Student: My target is regulatory protein RecX from Desulfuromonadia: MAREVDSSMHSRPERRRDPLSTALDILSRRDHSEAELARKLRSRGVDAGEIDRIVARLREFGYLDDRRVACRLAESALAQGKMVGARLRVELRRRGIPPELAEEALAQAAAGCDERALVGDLLARKFPGFDPAVADPREKRRVVGWFQRRGFGLSAILEALRCPVDE

My starting binder is this nanobody: QVQLVESGGGLVQAGGSLRLSCAASGSTISNDLVGWYRQAPGKQRELVAAIIGNGRPNYADSVKGRFTLSRDNAKNTVYLQMNSLKPEDTAVYYCNVFGDRDYWGQGTQVTVSS

Computed backbone of the complex, before any changes:
């Protein structure tokens, strides 16, 4: 029984953690896209070949799933009224979601969302005291603009305000 | 270096149960990624169940609700409880430990007769 054969007998102390343990710790805090995890491992000095090996196995085991991350992000953002449309698309890209999956997630989340009801809820919270029936045109335009900058569709905004469409 | 020995396979009738064991030696596997794979003749090997450290197990859709993965750290062993077995579960089952490199057992045959 030679010391050289016992590969587990001696671990040299190092400041950095084992790359797999680092990846598992990152994932224990929240879901990540593959690109996010790869970026974090790279910033910790893990070489590209080892990153690829870890990411591939975590994907296979179901602990990385870009579609799952995209769907959860889109659903959460829509439910909270924080961002929709173009802004949500930018956020999905920032989180490393491929464009095809981002569009899929947006479409799926939008199909399950009543955009007019969401506008109504946000109106009550963000513009207390606003009454579309008596607000002057300048105030209405300000409110509409606020929603448009967050990606809400003009049709849904106007319907929620019950604004008369100029004939 | 890690050596893995699978056991618990055999012949069972459809609807029956088996418990597979994967016993590890040479190093503890309590913080590793451990997976069960299976390969039927002429088919690609597929992941069946996996567990990460003390985290939740993941299962292939084809076995969810029927298979349960568990671990006994004192024995350095991972188990796969297979219930409601179907003929399509017939395969050689392999244990895999993903750590500094891939470790594989030799496999155990599971045969489910109709």
């Amino acid at each position: 029984m030679a010391r050289e054969v016992d590969s587990s007998m001696h671990s040299r102390p190092e400041r950095r953690r084992d790359p797999l343990s680092t990846a598992l710790d990152i994932l224990s805090r929240r879901d990540h896209s593959e690109a996010e995890l790869a970026r974090k491992l790279r910033s910790r000095g893990v070489d590209a070949g080892e990153i690829d090996r870890i990411v591939a196995r975590l994907r296979e085991f179901g602990y990385l799933d870009d579609r799952r991350v995209a769907c959860r992000l889109a659903e959460s953002a829509l439910a909270q009224g924080k961002m929709v449309g173009a802004r949500l698309r930018v956020e999905l890209r920032r989180r490393g979601i491929p464009p095809e999956l981002a569009e899929e997630a947006l479409a799926q989340a939008a199909a399950g969302c009543d955009e007019r009801a969401l506008v109504g809820d946000l109106l009550a919270r963000k513009f207390p005291g606003f009454d579309p029936a008596v607000a002057d045109p300048r105030e209405k335009r300000r409110v509409v603009g606020w929603f448009q900058r967050r990606g809400f569709g003009l049709s849904a905004i106007l319907e929620a305000l019950r604004c008369p469409v100029d004939e | 270096q890690v050596q893995l020995v699978e056991s618990g396979g055999g012949l069972v009738q459809a609807g029956g149960s088996l418990r597979l064991s994967c016993a590890a030696s040479g190093s503890t596997i309590s913080n590793d990624l451990v997976g069960w794979y299976r390969q039927a003749p002429g088919k690609q090997r597929e992941l069946v169940a996996a567990i990460i450290g003390n985290g939740r197990p993941n299962y292939a859709d084809s076995v969810k609700g029927r298979f349960t993965l568990s671990r006994d750290n004192a024995k350095n062993t991972v188990y796969l409880q297979m219930n409601s077995l179907k003929p399509e579960d017939t395969a050689v089952y392999y244990c895999n430990v993903f750590g500094d490199r891939d470790y594989w057992g030799q496999g155990t045959q599971v045969t489910v007769s109709s």

Where do they meet?

Tutor: On a mostly helical patch of RecX, including L20, L24, R53, R57, E60, F61 and the loop residue Y63. The nanobody uses all three CDR loops, plus framework residues Y37 and L47. Numbering runs sequentially along each chain, with no antibody scheme. All structures and binding effects here are computed, and none is measured. Each change is a binder substitution in the current lead, initially your starting design.

Student: Should I prioritize I52Y when choosing binders to make?

Tutor: No particular reason; predicted binding is about unchanged. In CDR2, I52 rests against target L24 and Y63. Tyrosine keeps L24 and hydrogen-bonds to target S21, but binder positions 52 and 56 lose their backbone bonds to Y63, and binder L33 leaves target L20. Gains and losses may cancel, and the lead stands.

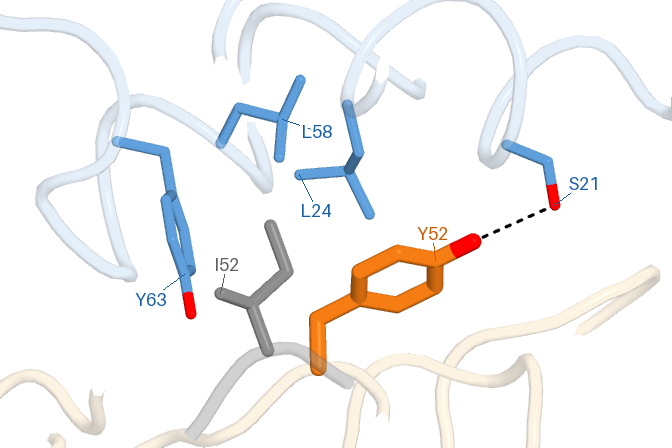
I52Y near target S21, L24, L58 and Y63, with the old side chain gray, the new one orange and target residues blue. Here and below, any dashes link polar atoms that lie close in one sampled model; the text follows the consensus of the predictions, so the two can differ.

Student: Is F98L better, worse or the same for binding?

Tutor: Much worse, by prediction. F98 in CDR3 lies against target L20, R53, I54 and R57, whereas the leucine candidate finds no reliable pose. A broad, flat ring probably covers those hydrophobic groups and arginine stems better.

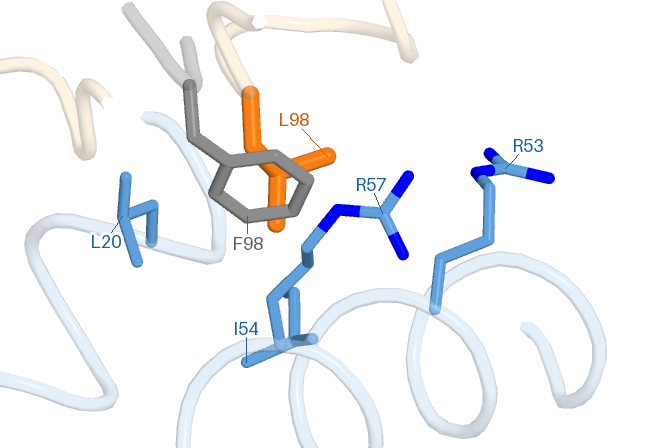
F98L with target L20, R53, I54 and R57.

Student: Does G53S leave binding unchanged?

Tutor: No, predicted binding goes up, and this becomes the current lead. The CDR2 glycine has no consistent contact; serine just grazes target L24, while binder I52 loses its backbone bond to Y63. These contacts hardly explain the gain, though replacing glycine may steady the loop.

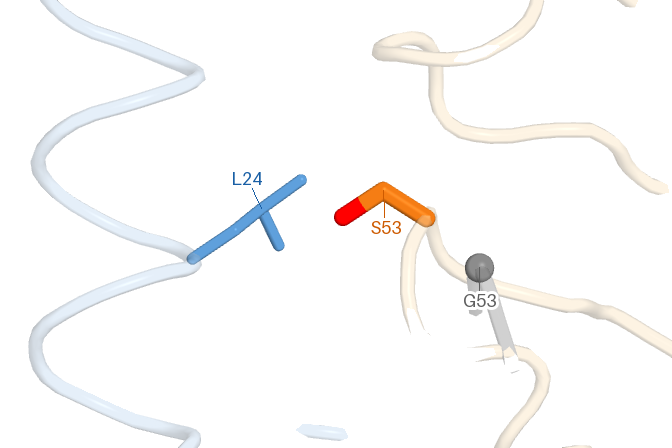
G53S beside target L24.

Student: Would S27Y make the binder better?

Tutor: Probably not; predicted binding looks unchanged. Neither serine nor tyrosine at this CDR1 position keeps in touch with RecX, so we retain serine.

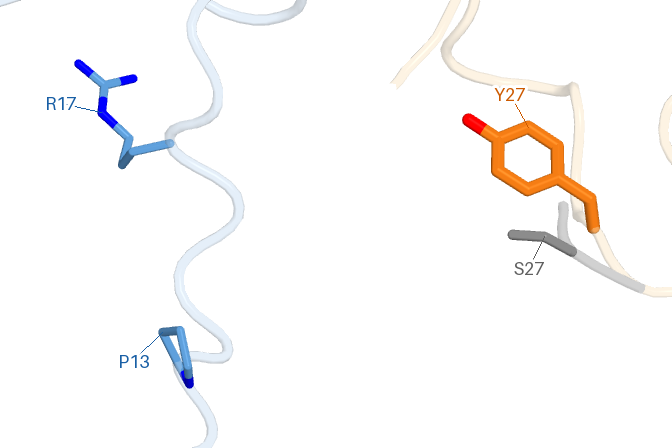
S27Y with target P13 and R17.

Student: Would N58F compromise the hold on the target?

Tutor: Yes, the predicted hold weakens greatly. Binder N58, in CDR2, hydrogen-bonds to the backbone of target F61 and both bonds to and leans on Y63. Phenylalanine yields no dependable pose, perhaps because its ring is bulkier and cannot supply the amide's hydrogen bond.

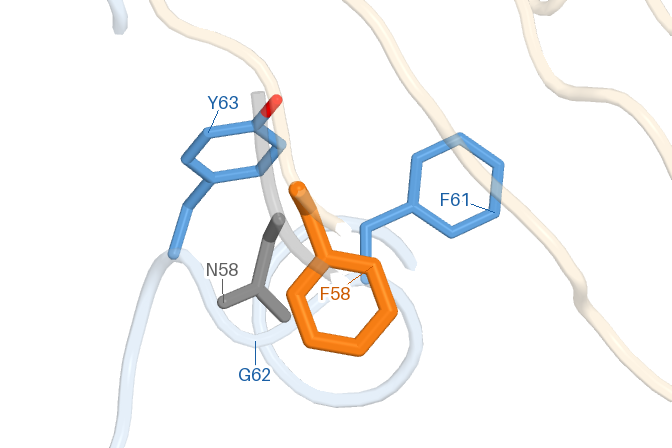
N58F with target F61, G62 and Y63.

Student: Should I prioritize F98Q?

Tutor: No, predicted binding falls sharply. Without the ring against target L20, R53, I54 and R57, no convincing pose emerges. A flexible, polar side chain seems no better a substitute than leucine.

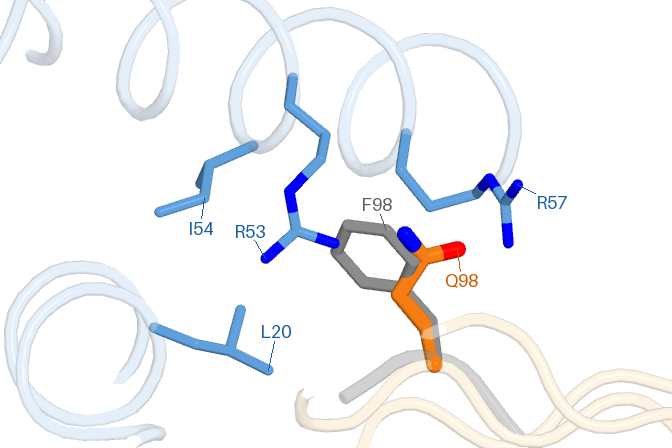
F98Q laid onto the earlier design's pose, with target L20, R53, I54 and R57.

Student: How does I52D compare with the current lead?

Tutor: It is predicted to be better, so it joins G53S in the lead. Isoleucine touches target L24 and Y63; aspartate sits against Y63 and restores the backbone bond to it, while binder L33 also reaches Y63. No salt bridge appears, so the benefit may come from a better fit around that tyrosine.

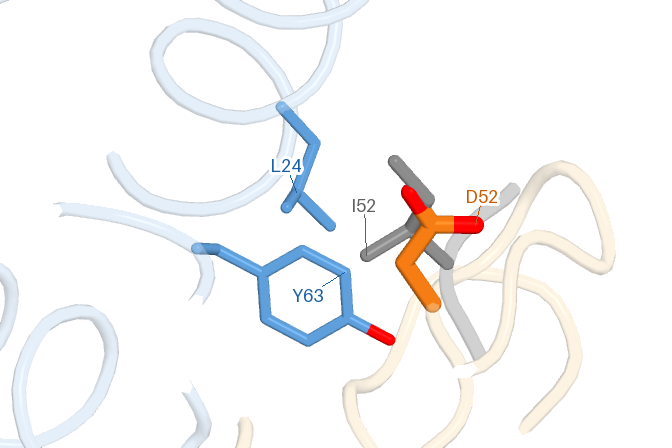
I52D with target L24 and Y63.

Student: Does A50F leave binding as it is?

Tutor: No, computed binding drops a long way. A50 in CDR2 nestles against target F61, with a backbone bond to Y63. Phenylalanine touches both, but the pose shifts. New contacts form, including binder Y37 to target R57, yet Y37 slips off F61, binder L33 leaves target L58, and binder D52 loses its bond to Y63. The ring is probably too large here.

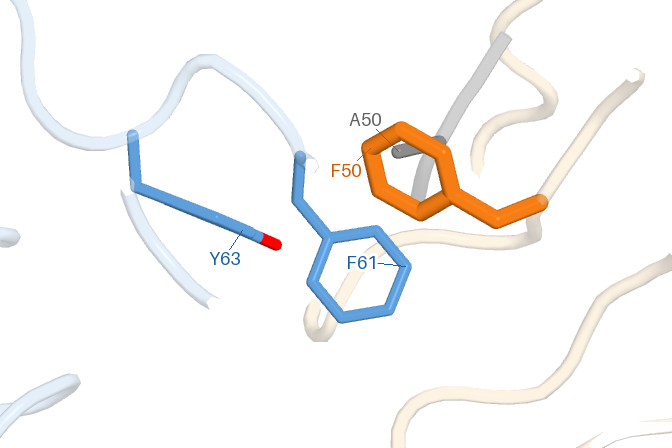
A50F with target F61 and Y63.

Student: Would D100K improve the binder?

Tutor: Probably not; the prediction is about the same. D100 in CDR3 only brushes target R53, and lysine only brushes R53 and D18. Charge seems to matter little at this edge, and aspartate stays.

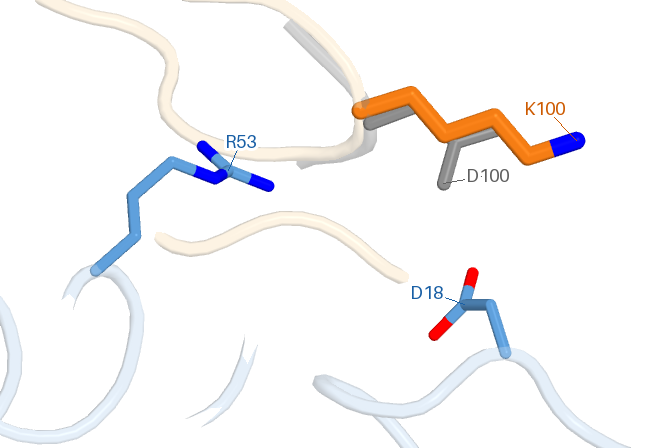
D100K near target D18 and R53.

Student: Is G35Y likely to compromise the hold?

Tutor: Yes, severely, according to the prediction. G35 in CDR1 makes glancing contact with target F61, and tyrosine leaves no trustworthy pose. Having no side chain may be what makes room for F61.

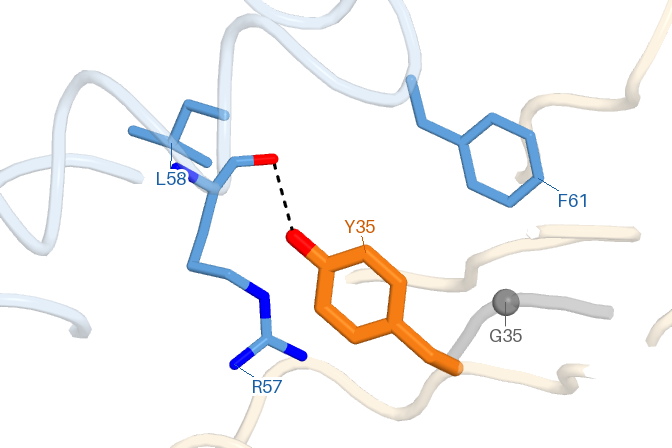
G35Y with target R57, L58 and F61.

Student: Does F98Y deserve priority?

Tutor: No, predicted binding falls, though less drastically than with leucine or glutamine. Tyrosine keeps target L20 and R57 but gives up R53 and I54. Binder L33 also loses target L20 and L58, and binder G99 loses its backbone bond to R53. The ring appears to preserve the pose while the hydroxyl disturbs the fit.

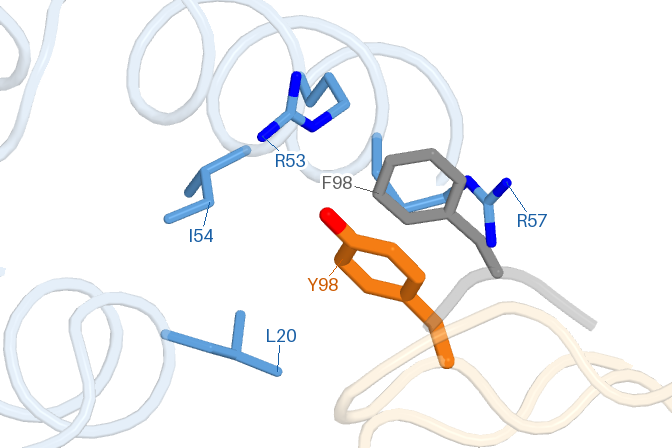
F98Y with target L20, R53, I54 and R57.

Student: Is D100E better, worse or the same?

Tutor: About the same in predicted binding. A faint contact with target R53 becomes a backbone hydrogen bond, without evident benefit. As with lysine, the position looks tolerant, and the lead is unaltered.

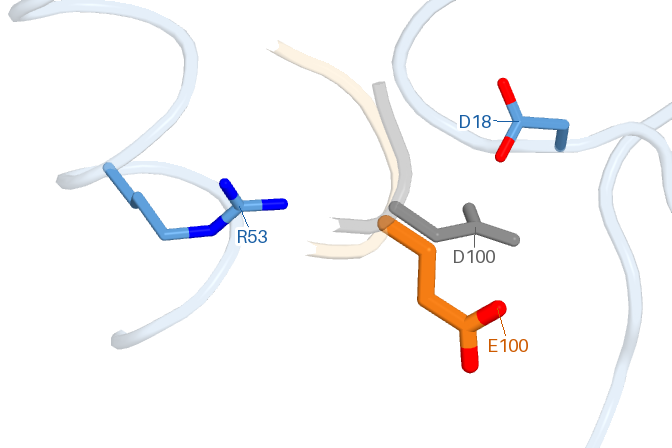
D100E near target D18 and R53.

Student: Does L33I leave binding unchanged?

Tutor: No, modelled binding rises, and the lead takes this change too. L33 in CDR1 touches target L20, L24, L58, F61 and Y63; isoleucine keeps all but L58. Meanwhile, binder Y37 gains a hydrogen bond to target R57, and binder F98 reaches F61. Branching nearer the backbone may let these neighbors settle closer while preserving hydrophobic cover.

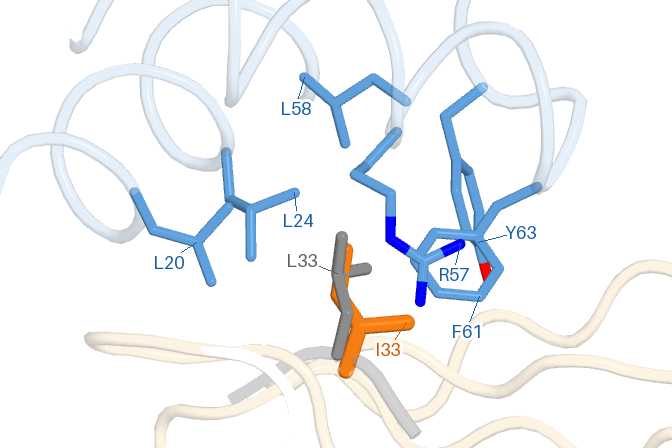
L33I among target L20, L24, R57, L58, F61 and Y63.

Student: Would D102Q make the binder better?

Tutor: Probably not; the prediction is far worse. D102 in CDR3 forms a salt bridge with target R57. Neutral glutamine instead hydrogen-bonds to target D25 in a different pose, suggesting that the charge pair helps position the nanobody.

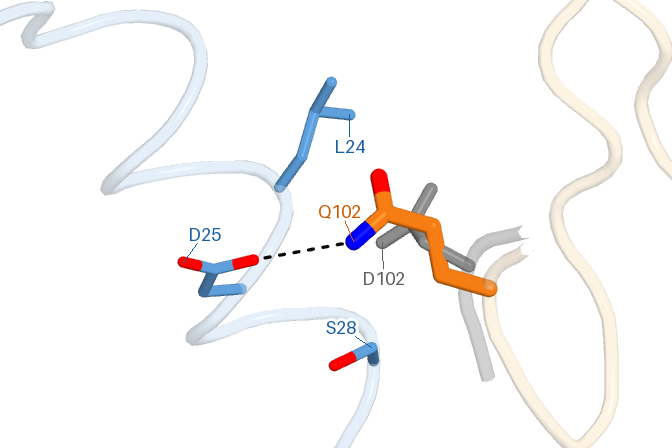
D102Q with target L24, D25 and S28, the old binder laid onto the new pose.

Student: Would I51Y weaken the hold?

Tutor: Yes, the computed hold is far weaker. I51 in CDR2 scarcely meets target Y63, and tyrosine has no lasting contact, yet the pose changes. Contacts do not explain this; the larger residue might distort the loop's support.

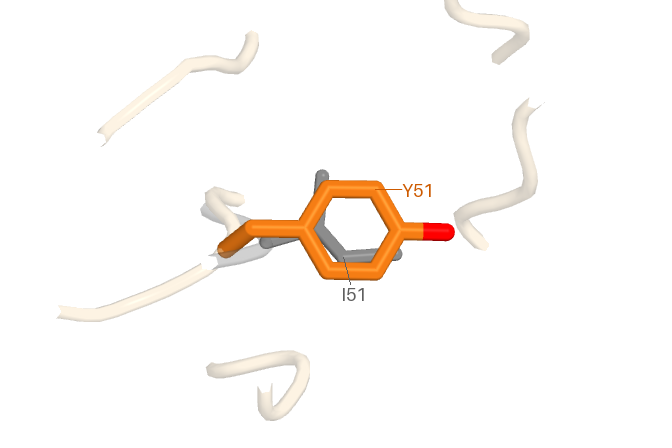
I51Y, the old binder laid onto the new pose, with no target residue close enough to draw.

Student: Should I put D102W high on my list?

Tutor: No, expected binding falls steeply. The salt bridge to target R57 disappears, and tryptophan lies against target L24, S28 and Y63 in another pose. As with glutamine, new contacts apparently cannot replace the charge pair.

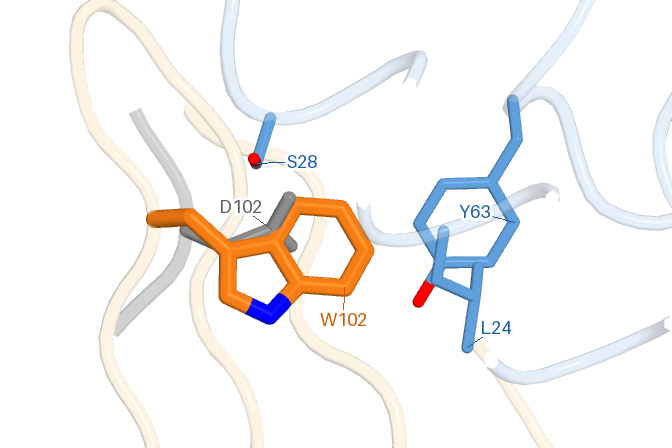
D102W with target L24, S28 and Y63, the old binder laid onto the new pose.

Student: Is R56L better than the current lead, worse or the same?

Tutor: Predicted to be about the same, so arginine stays. This CDR2 residue trades contact with target S28 for contact with Y63. Its backbone bond to Y63 survives, which may be why the side chain matters little.

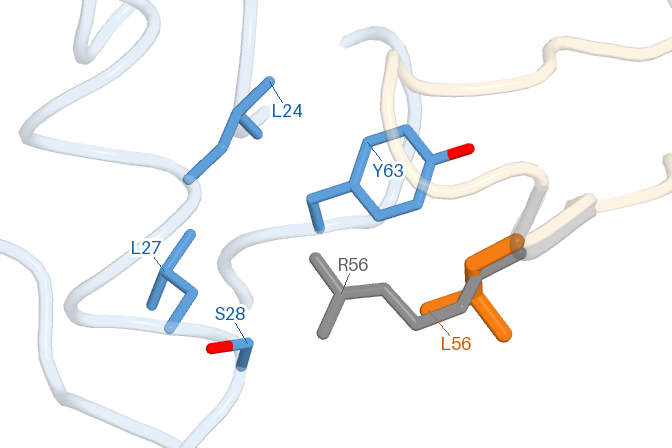
R56L with target L24, L27, S28 and Y63.

Student: Does S53L leave binding where it is?

Tutor: No, predicted binding drops heavily. Binder S53 skims target L24, whereas leucine meets target R141 in a different pose, away from the original site. Given serine's advantage over glycine, this position seems to suit a small side chain but not a bulky hydrophobic one.

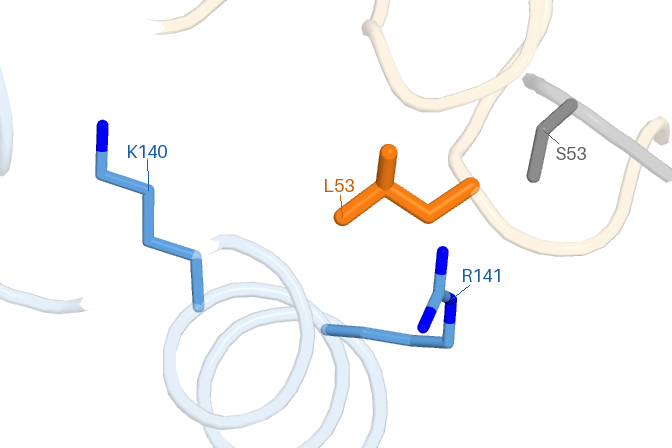
S53L near target K140 and R141, the old binder laid onto the new pose.

Student: Which design is best overall?

Tutor: L33I/I52D/G53S, with a confidently modelled interface and far better predicted binding than the start: QVQLVESGGGLVQAGGSLRLSCAASGSTISNDIVGWYRQAPGKQRELVAAIDSNGRPNYADSVKGRFTLSRDNAKNTVYLQMNSLKPEDTAVYYCNVFGDRDYWGQGTQVTVSS

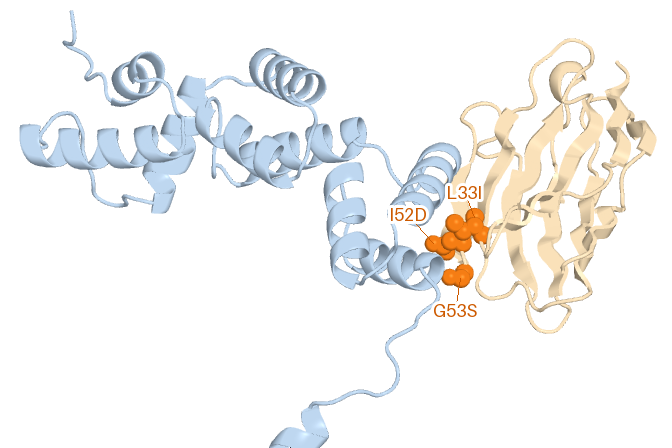
The final complex, with the target pale blue, the binder pale orange and the changed side chains as orange spheres.

Student: What does this target want from a binder?

Tutor: The predictions favor close hydrophobic cover of target L20, L24, F61 and Y63, framed by polar contacts. On the binder, that means isoleucine at 33 and phenylalanine at 98, with little bulk at 35 and 50, probably to accommodate target F61. In CDR2, they favor aspartate at 52, serine at 53 and N58 bonding to the target backbone. Binder D102 pairs with target R57, which also hydrogen-bonds to binder Y37 and N96, although those residues are untested.

Binder positions 27, 56 and 100 tolerate the changes tried, without predicted gain. The predictions argue against replacing F98, removing the charge at 102, or putting large side chains at 35, 50, 51, 53 or 58.